Interviewer: The target is a response regulator from Arcobacteraceae, with this sequence: MYENLKNINILYVEDDEFIREQTATLLSVVFNKIHTAIDGQDGINKFNALNDEIHVVVTDINMPKISGIDMSKNIKSNVERDIPIIAISAYSQEDHILEDIADLFTFYLRKPTQIKDLIKSIGDAFELTR

The starting binder is this nanobody: QVQLQESGGGLVQAGGSLRLSCAASGITLSSTYSAWYRQTPGKQRERIAIIKRSGTTYYVDSVKGRFTISRDDAKNTMYLQMNSLIPEDTAVYYCNLIEITPNRISNFWGRGTQVTVSS

Here is the predicted structure of the unmutated complex.
Amino acid sequence: MYENLKNINILYVEDDEFIREQTATLLSVVFNKIHTAIDGQDGINKFNALNDEIHVVVTDINMPKISGIDMSKNIKSNVERDIPIIAISAYSQEDHILEDIADLFTFYLRKPTQIKDLIKSIGDAFELTR
Amino acid sequence: QVQLQESGGGLVQAGGSLRLSCAASGITLSSTYSAWYRQTPGKQRERIAIIKRSGTTYYVDSVKGRFTISRDDAKNTMYLQMNSLIPEDTAVYYCNLIEITPNRISNFWGRGTQVTVSS
């Protein structure tokens, strides 16, 4: 467990209200600030408003309207700093993942994801970009 | 901690050859999907060659027949042999490793090495 986890601010993007609230509550026990977004457009808007405050983005991939992939492309195109993005998805086909993860995502987590694995991945992602 | 170090870039005349290396530590290459990317200023990174864990390789059309990706598992090093270079091959070349475990897929990048092909 990294001793600096309490310094990490997260943008967590999830369209299911119950999952979003429960996961954010659990993350808030470990990390500093947990900003939530209800879809890809909300994620873009909140990232743009908070920019330098956000250290790690966590997003579900399969969301209505704007996918986590499209959101992540937008976020990365609008900043010059290295922003780590963690994707969460039900799919894990290797060739598809290679095409999607290489430009956008630091880590790709398969559903169902245990909270301990998400916490570790957020910490690891922060360390890789420091 | 995973570290990737590219080497072998530089300036070369058109028609020449270069061999890029990507030495990995903290990760076993034979357990990864490995790729070379390149990027010119103002453009997105382009994946140009892949070597899968099985050893199967894939190339984009612009380098097929001229570039060869390979892996030396004993040295934990990936290579890109680049032959018949043309000025359009001028770019920063990056190694990319994707580690697949039951819990997580992890994406690692090198810092890049410049290749410049003069006419």

All structures and binding changes here are computed predictions, not measurements.

The first variant is S106T, at a CDR3 serine that rests against target F107. What happens?

Designer: Predicted binding is greatly reduced, and no reliable bound arrangement emerges. Threonine's extra methyl group may not fit beside the target, though there are no contacts to confirm that. The starting design remains the parent, the best design so far.

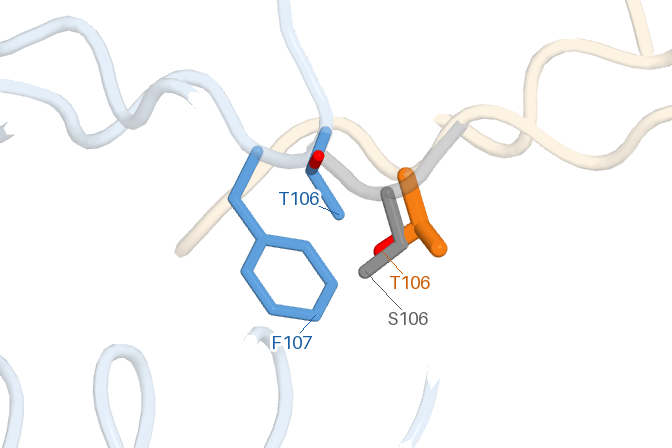
Binder mutation S106T, with the old side chain in gray, the new one in orange, and target T106 and F107 in blue. Here and below, any dashes link polar atoms that lie close in one sampled model; the text counts only contacts that most of the models share.

Interviewer: Next is I98E+N107K, in CDR3. Binder I98 touches target L98, while binder N107 lies against target I101, A102 and T106 and hydrogen-bonds to their backbone and that of F105.

Designer: The pair is predicted to diminish binding sharply, leaving no credible complex. Burying charges here is probably costly, but neither mutation can be blamed individually.

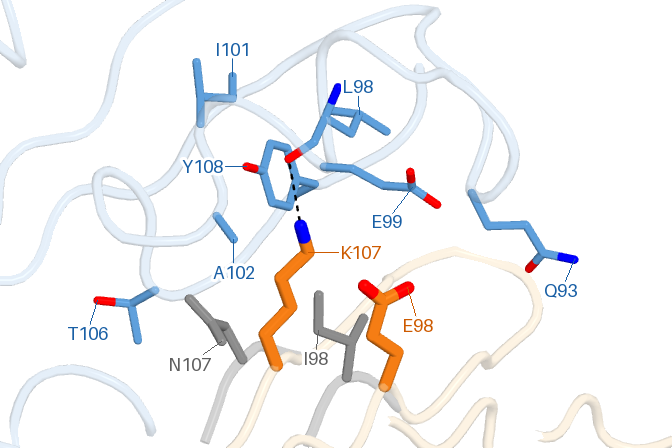
I98E+N107K, with target L98, I101, A102 and T106.

Interviewer: What about L29V+R53V, in CDR1 and CDR2? Neither original residue touches the target consistently.

Designer: Predicted binding is improved, and this becomes the parent. The valines make no lasting contact either, so the interface does not explain the gain or show which mutation matters.

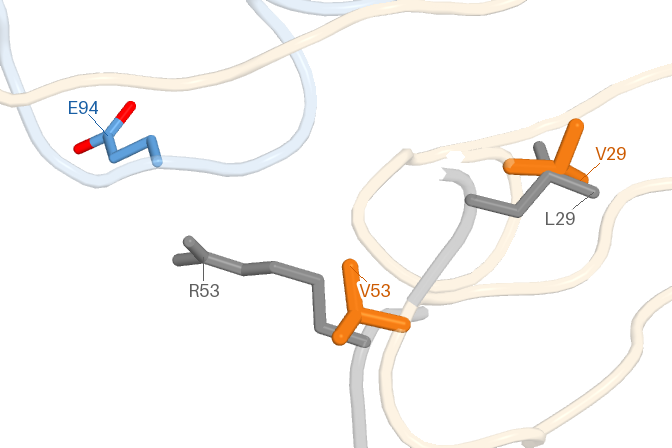
L29V+R53V, with target E94.

Interviewer: Binder R104, in CDR3, lies across target F107 and L109, hydrogen-bonds to S121 and forms a salt bridge with D124, but sits near the target's positive K120. How does R104M fare?

Designer: Predicted affinity is lower, so arginine stays. Methionine keeps the packing on target F107 and L109 but loses the polar bonds, which apparently outweigh the charge repulsion.

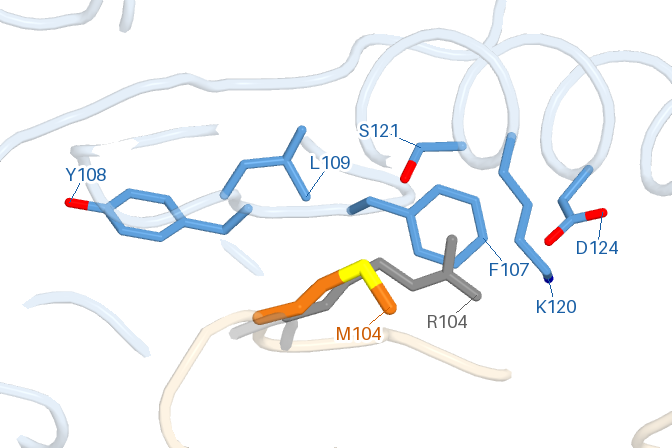
R104M, with target F107, L109, K120, S121 and D124.

Interviewer: I100D changes a CDR3 isoleucine that leans on target L98. What follows?

Designer: It is predicted to boost binding and is carried forward. The aspartate forms a salt bridge with target R110, likely worth more than the hydrophobic contact it replaces. Binder I105 now also touches that arginine, and binder R104 is no longer close to target K120.

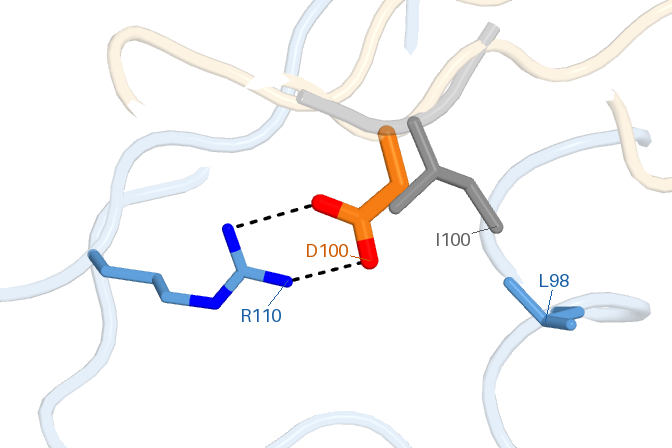
I100D, with target L98 and R110.

Interviewer: And D100Y, at the aspartate now paired with target R110?

Designer: Predicted binding is reduced. Tyrosine rests against target E94 instead, which seems a poor exchange for the salt bridge.

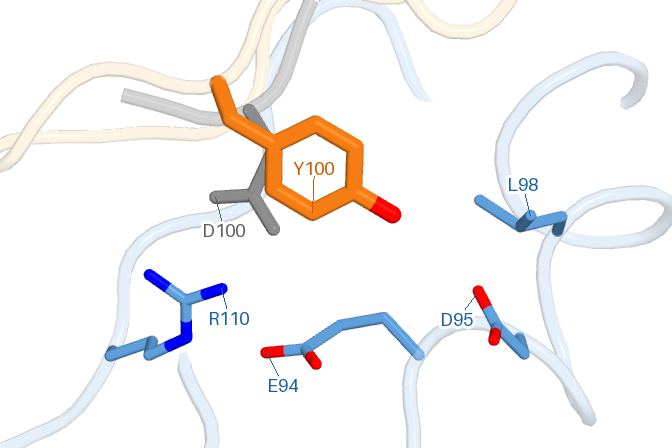
D100Y, with target E94, D95, L98 and R110.

Interviewer: In CDR3, binder I105 contacts target I101, Y108 and R110, and pairs its backbone with that of Y108. What does I105N do?

Designer: Predicted affinity is far lower, and the binder cannot be placed with confidence. Asparagine could make the same backbone bond, so the hydrophobic side chain probably matters.

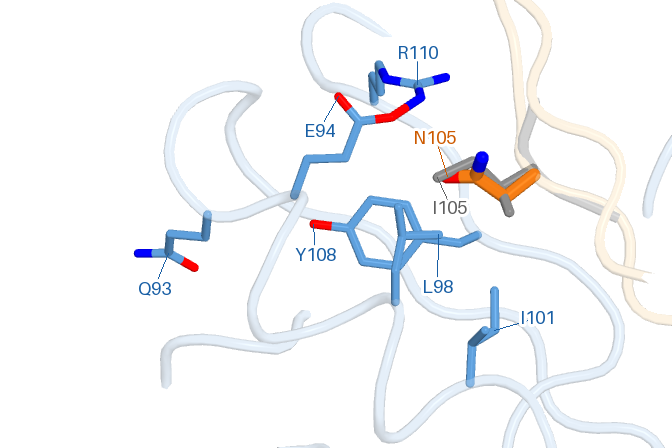
I105N, with target I101, Y108 and R110.

Interviewer: Back at binder D100 and its salt bridge to target R110, what about D100W?

Designer: It is predicted to diminish binding greatly. Like tyrosine, tryptophan meets target E94 and gives up the bridge. Binder R47 also loses its packing on target E99, and binder I98 on target A102, suggesting that the larger ring disturbs the wider fit.

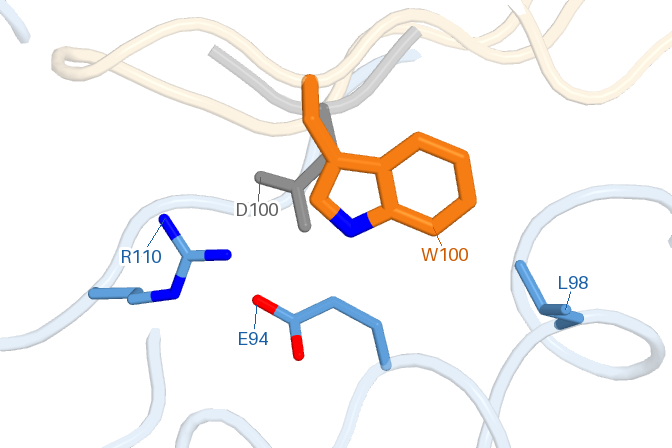
D100W, with target E94, L98 and R110.

Interviewer: N107G changes the binder asparagine that bonds to the target backbone at I101, A102, F105 and T106. What is the result?

Designer: Predicted binding is much reduced. Glycine only grazes target I101 and T106, while target A102 loses its contact with binder I98 and its hydrogen bond from binder W109. The asparagine side chain appears to anchor this region.

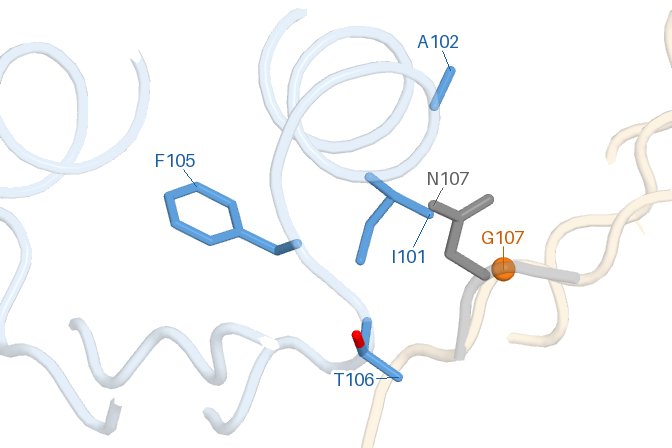
N107G, with target I101, A102, F105 and T106.

Interviewer: In the parent, binder I98 sits against target L98 and A102. How does I98R do?

Designer: Predicted affinity is much lower. Arginine forms a salt bridge with target D95, but binder K52 loses its own bridge to that residue, and the binder shifts. Binder Y33 moves from target L98 to E99, and binder I105 leaves target I101. A compact hydrophobic residue seems to hold the alignment better.

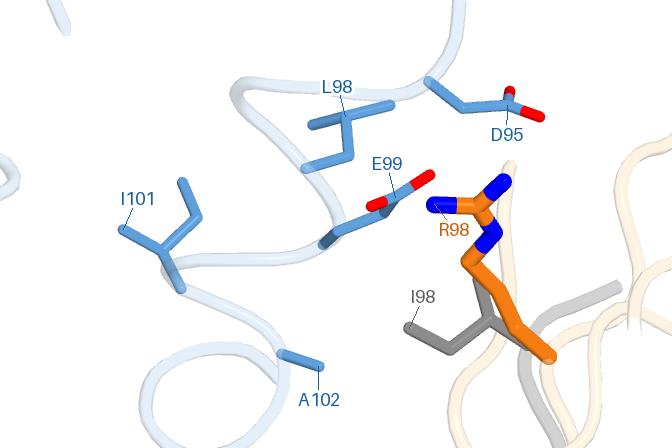
I98R, with target D95, L98, E99, I101 and A102.

Interviewer: Then comes N107W, again at the asparagine bonded to the target backbone from I101 to T106.

Designer: Predicted binding is sharply reduced. Tryptophan keeps the backbone pairing with target T106 and spreads over target L98, I101, A102, F105, F107 and Y108. However, the side-chain hydrogen bonds vanish, and binder Y33 and I98 lose their packing. Added bulk apparently cannot replace a precise polar fit.

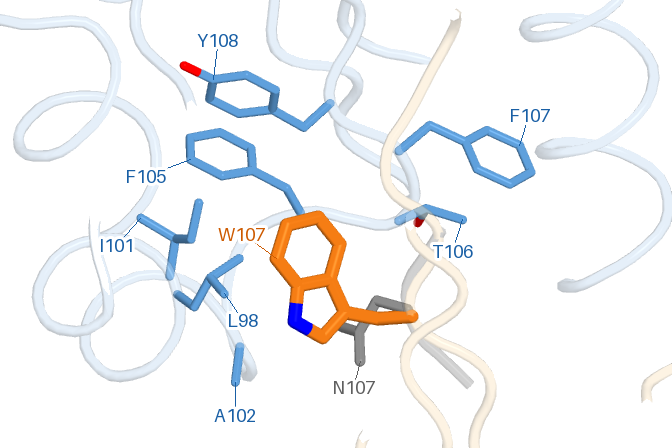
N107W, with target L98, I101, A102, F105, T106, F107 and Y108.

Interviewer: Binder Y33, in CDR1, touches target L98. What happens with Y33R?

Designer: Predicted affinity is higher, making this the parent. Arginine still touches target L98, and binder R104 gains packing against target D124. A positive charge may suit the nearby acidic target D95 and E99, although R33 forms no salt bridge.

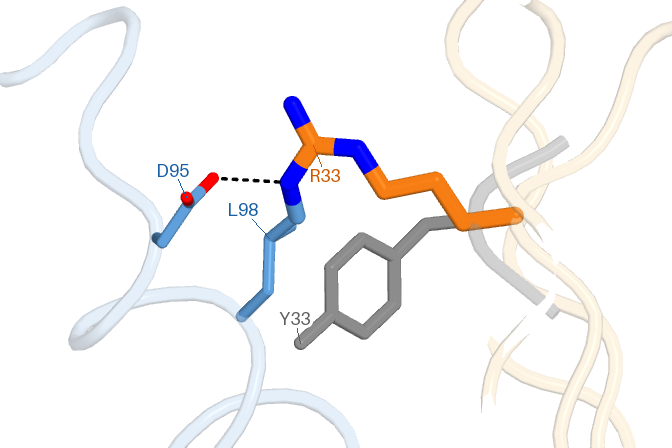
Y33R, with target D95 and L98.

Interviewer: And R33F, at that same contact with target L98?

Designer: It is predicted to diminish binding. Phenylalanine touches that leucine too, so contacts alone do not explain it. Both aromatic residues trail arginine, which fits a benefit from charge.

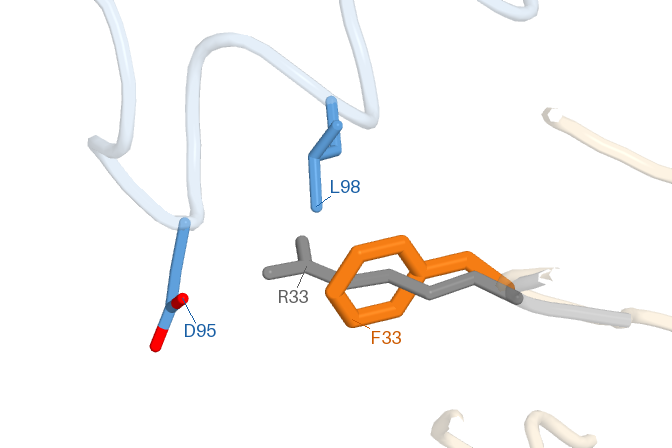
R33F, with target D95 and L98.

Interviewer: What of I105D, where the binder isoleucine meets target I101, Y108 and R110?

Designer: Predicted binding is greatly reduced. Aspartate keeps the backbone bond to target Y108, touches target L98 and forms a salt bridge with target R110. But the original packing goes, binder D100 loses its bridge, and binder N107 loses its bond to target I101. As with asparagine, a polar side chain seems ill suited here.

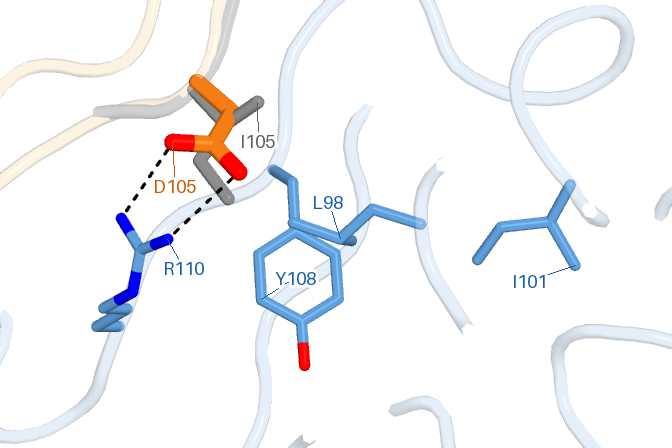
I105D, with target L98, I101, Y108 and R110.

Interviewer: R33S+K52S changes the arginine on target L98 and the CDR2 lysine paired with target D95. How does it compare?

Designer: Predicted affinity is lower. Neither serine keeps a stable contact, presumably being too short and uncharged. Their separate effects are unknown.

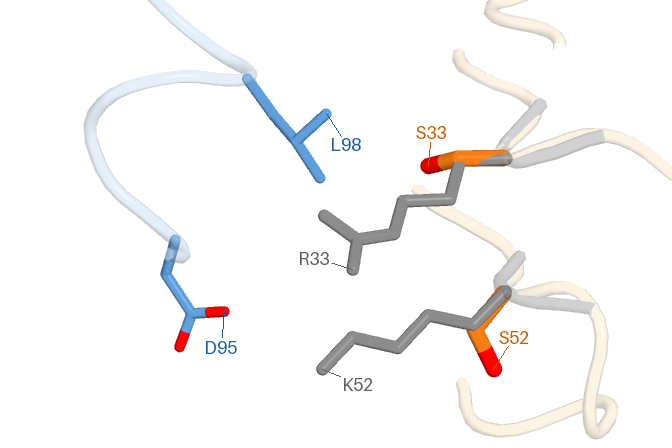
R33S+K52S, with target D95 and L98.

Interviewer: Binder N96, at the base of CDR3, just brushes target A102. What does N96F do?

Designer: It is predicted to diminish binding severely. Phenylalanine packs against target A102, but binder I98 loses that contact, binder R33 moves from target L98 to D95, and binder I105 leaves target I101. The ring probably crowds the interface out of position.

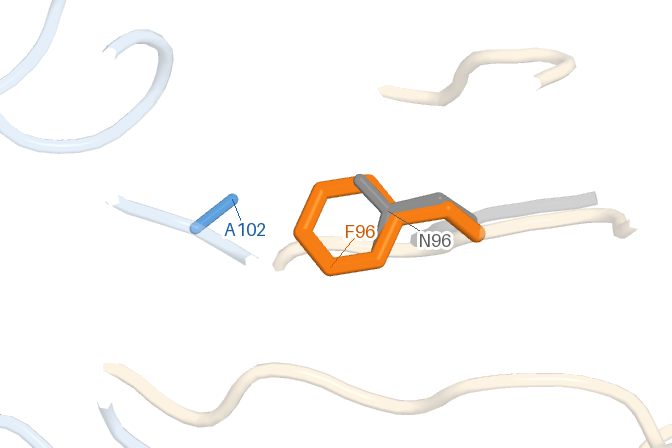
N96F, with target A102.

Interviewer: Now N103R+R104G, in CDR3. Binder N103 lightly touches target L109, while binder R104 covers target F107 and L109 and bonds to S121 and D124.

Designer: Predicted affinity is far lower. Binder R103 gains a backbone hydrogen bond with target R110, but the glycine only skims target Y108 and R110. Binder R33 also comes off target L98, and binder I105 off target R110. Losing R104 likely contributes, given R104M, though this pair cannot isolate it.

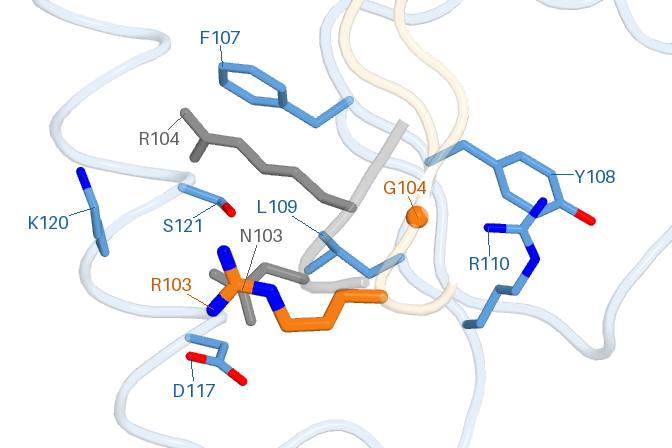
N103R+R104G, with target F107, Y108, L109, R110 and S121.

Interviewer: Which design is best overall?

Designer: The one carrying L29V+Y33R+R53V+I100D. Its predicted binding is greatly improved over the start, and its interface is modelled with confidence. Its sequence is: QVQLQESGGGLVQAGGSLRLSCAASGITVSSTRSAWYRQTPGKQRERIAIIKVSGTTYYVDSVKGRFTISRDDAKNTMYLQMNSLIPEDTAVYYCNLIEDTPNRISNFWGRGTQVTVSS

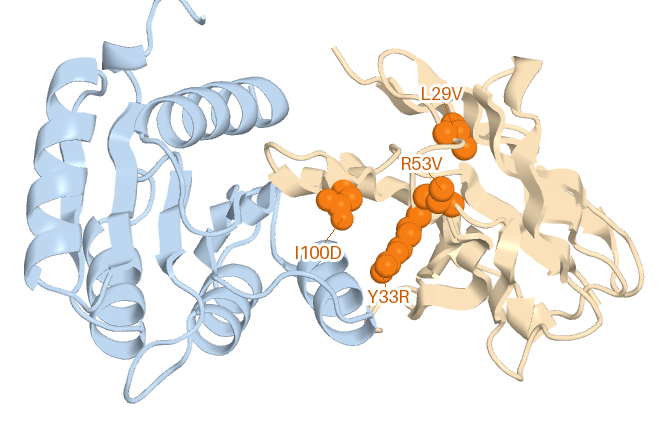
The whole final complex, with the target in pale blue, the binder in pale orange and the side chains that differ from the start as orange spheres.

Interviewer: What does this target want from a binder?

Designer: The predictions favor a CDR3 running along the target's strand, with binder I105 and N107 pairing their backbones with target Y108 and T106. On the binder, they favor hydrophobic isoleucines at 98 and 105, a small serine at 106, and asparagine at 107 to bond with the target backbone. Framework W109 adds a hydrogen bond to target A102.

Around that core, they favor complementary charges: binder D100 with target R110, and binder R104 with target D124. Binder K52 and R47 pair with target D95 and E99, though neither is tested alone, and arginine is preferred to an aromatic ring at binder position 33.

They argue against extra bulk at binder positions 96, 106 and 107, aromatic rings at 100, charge at 98, polar residues at 105, and stripping the side chains from 104 or 107. A new contact tends not to help predicted binding when it displaces those that hold the core in place.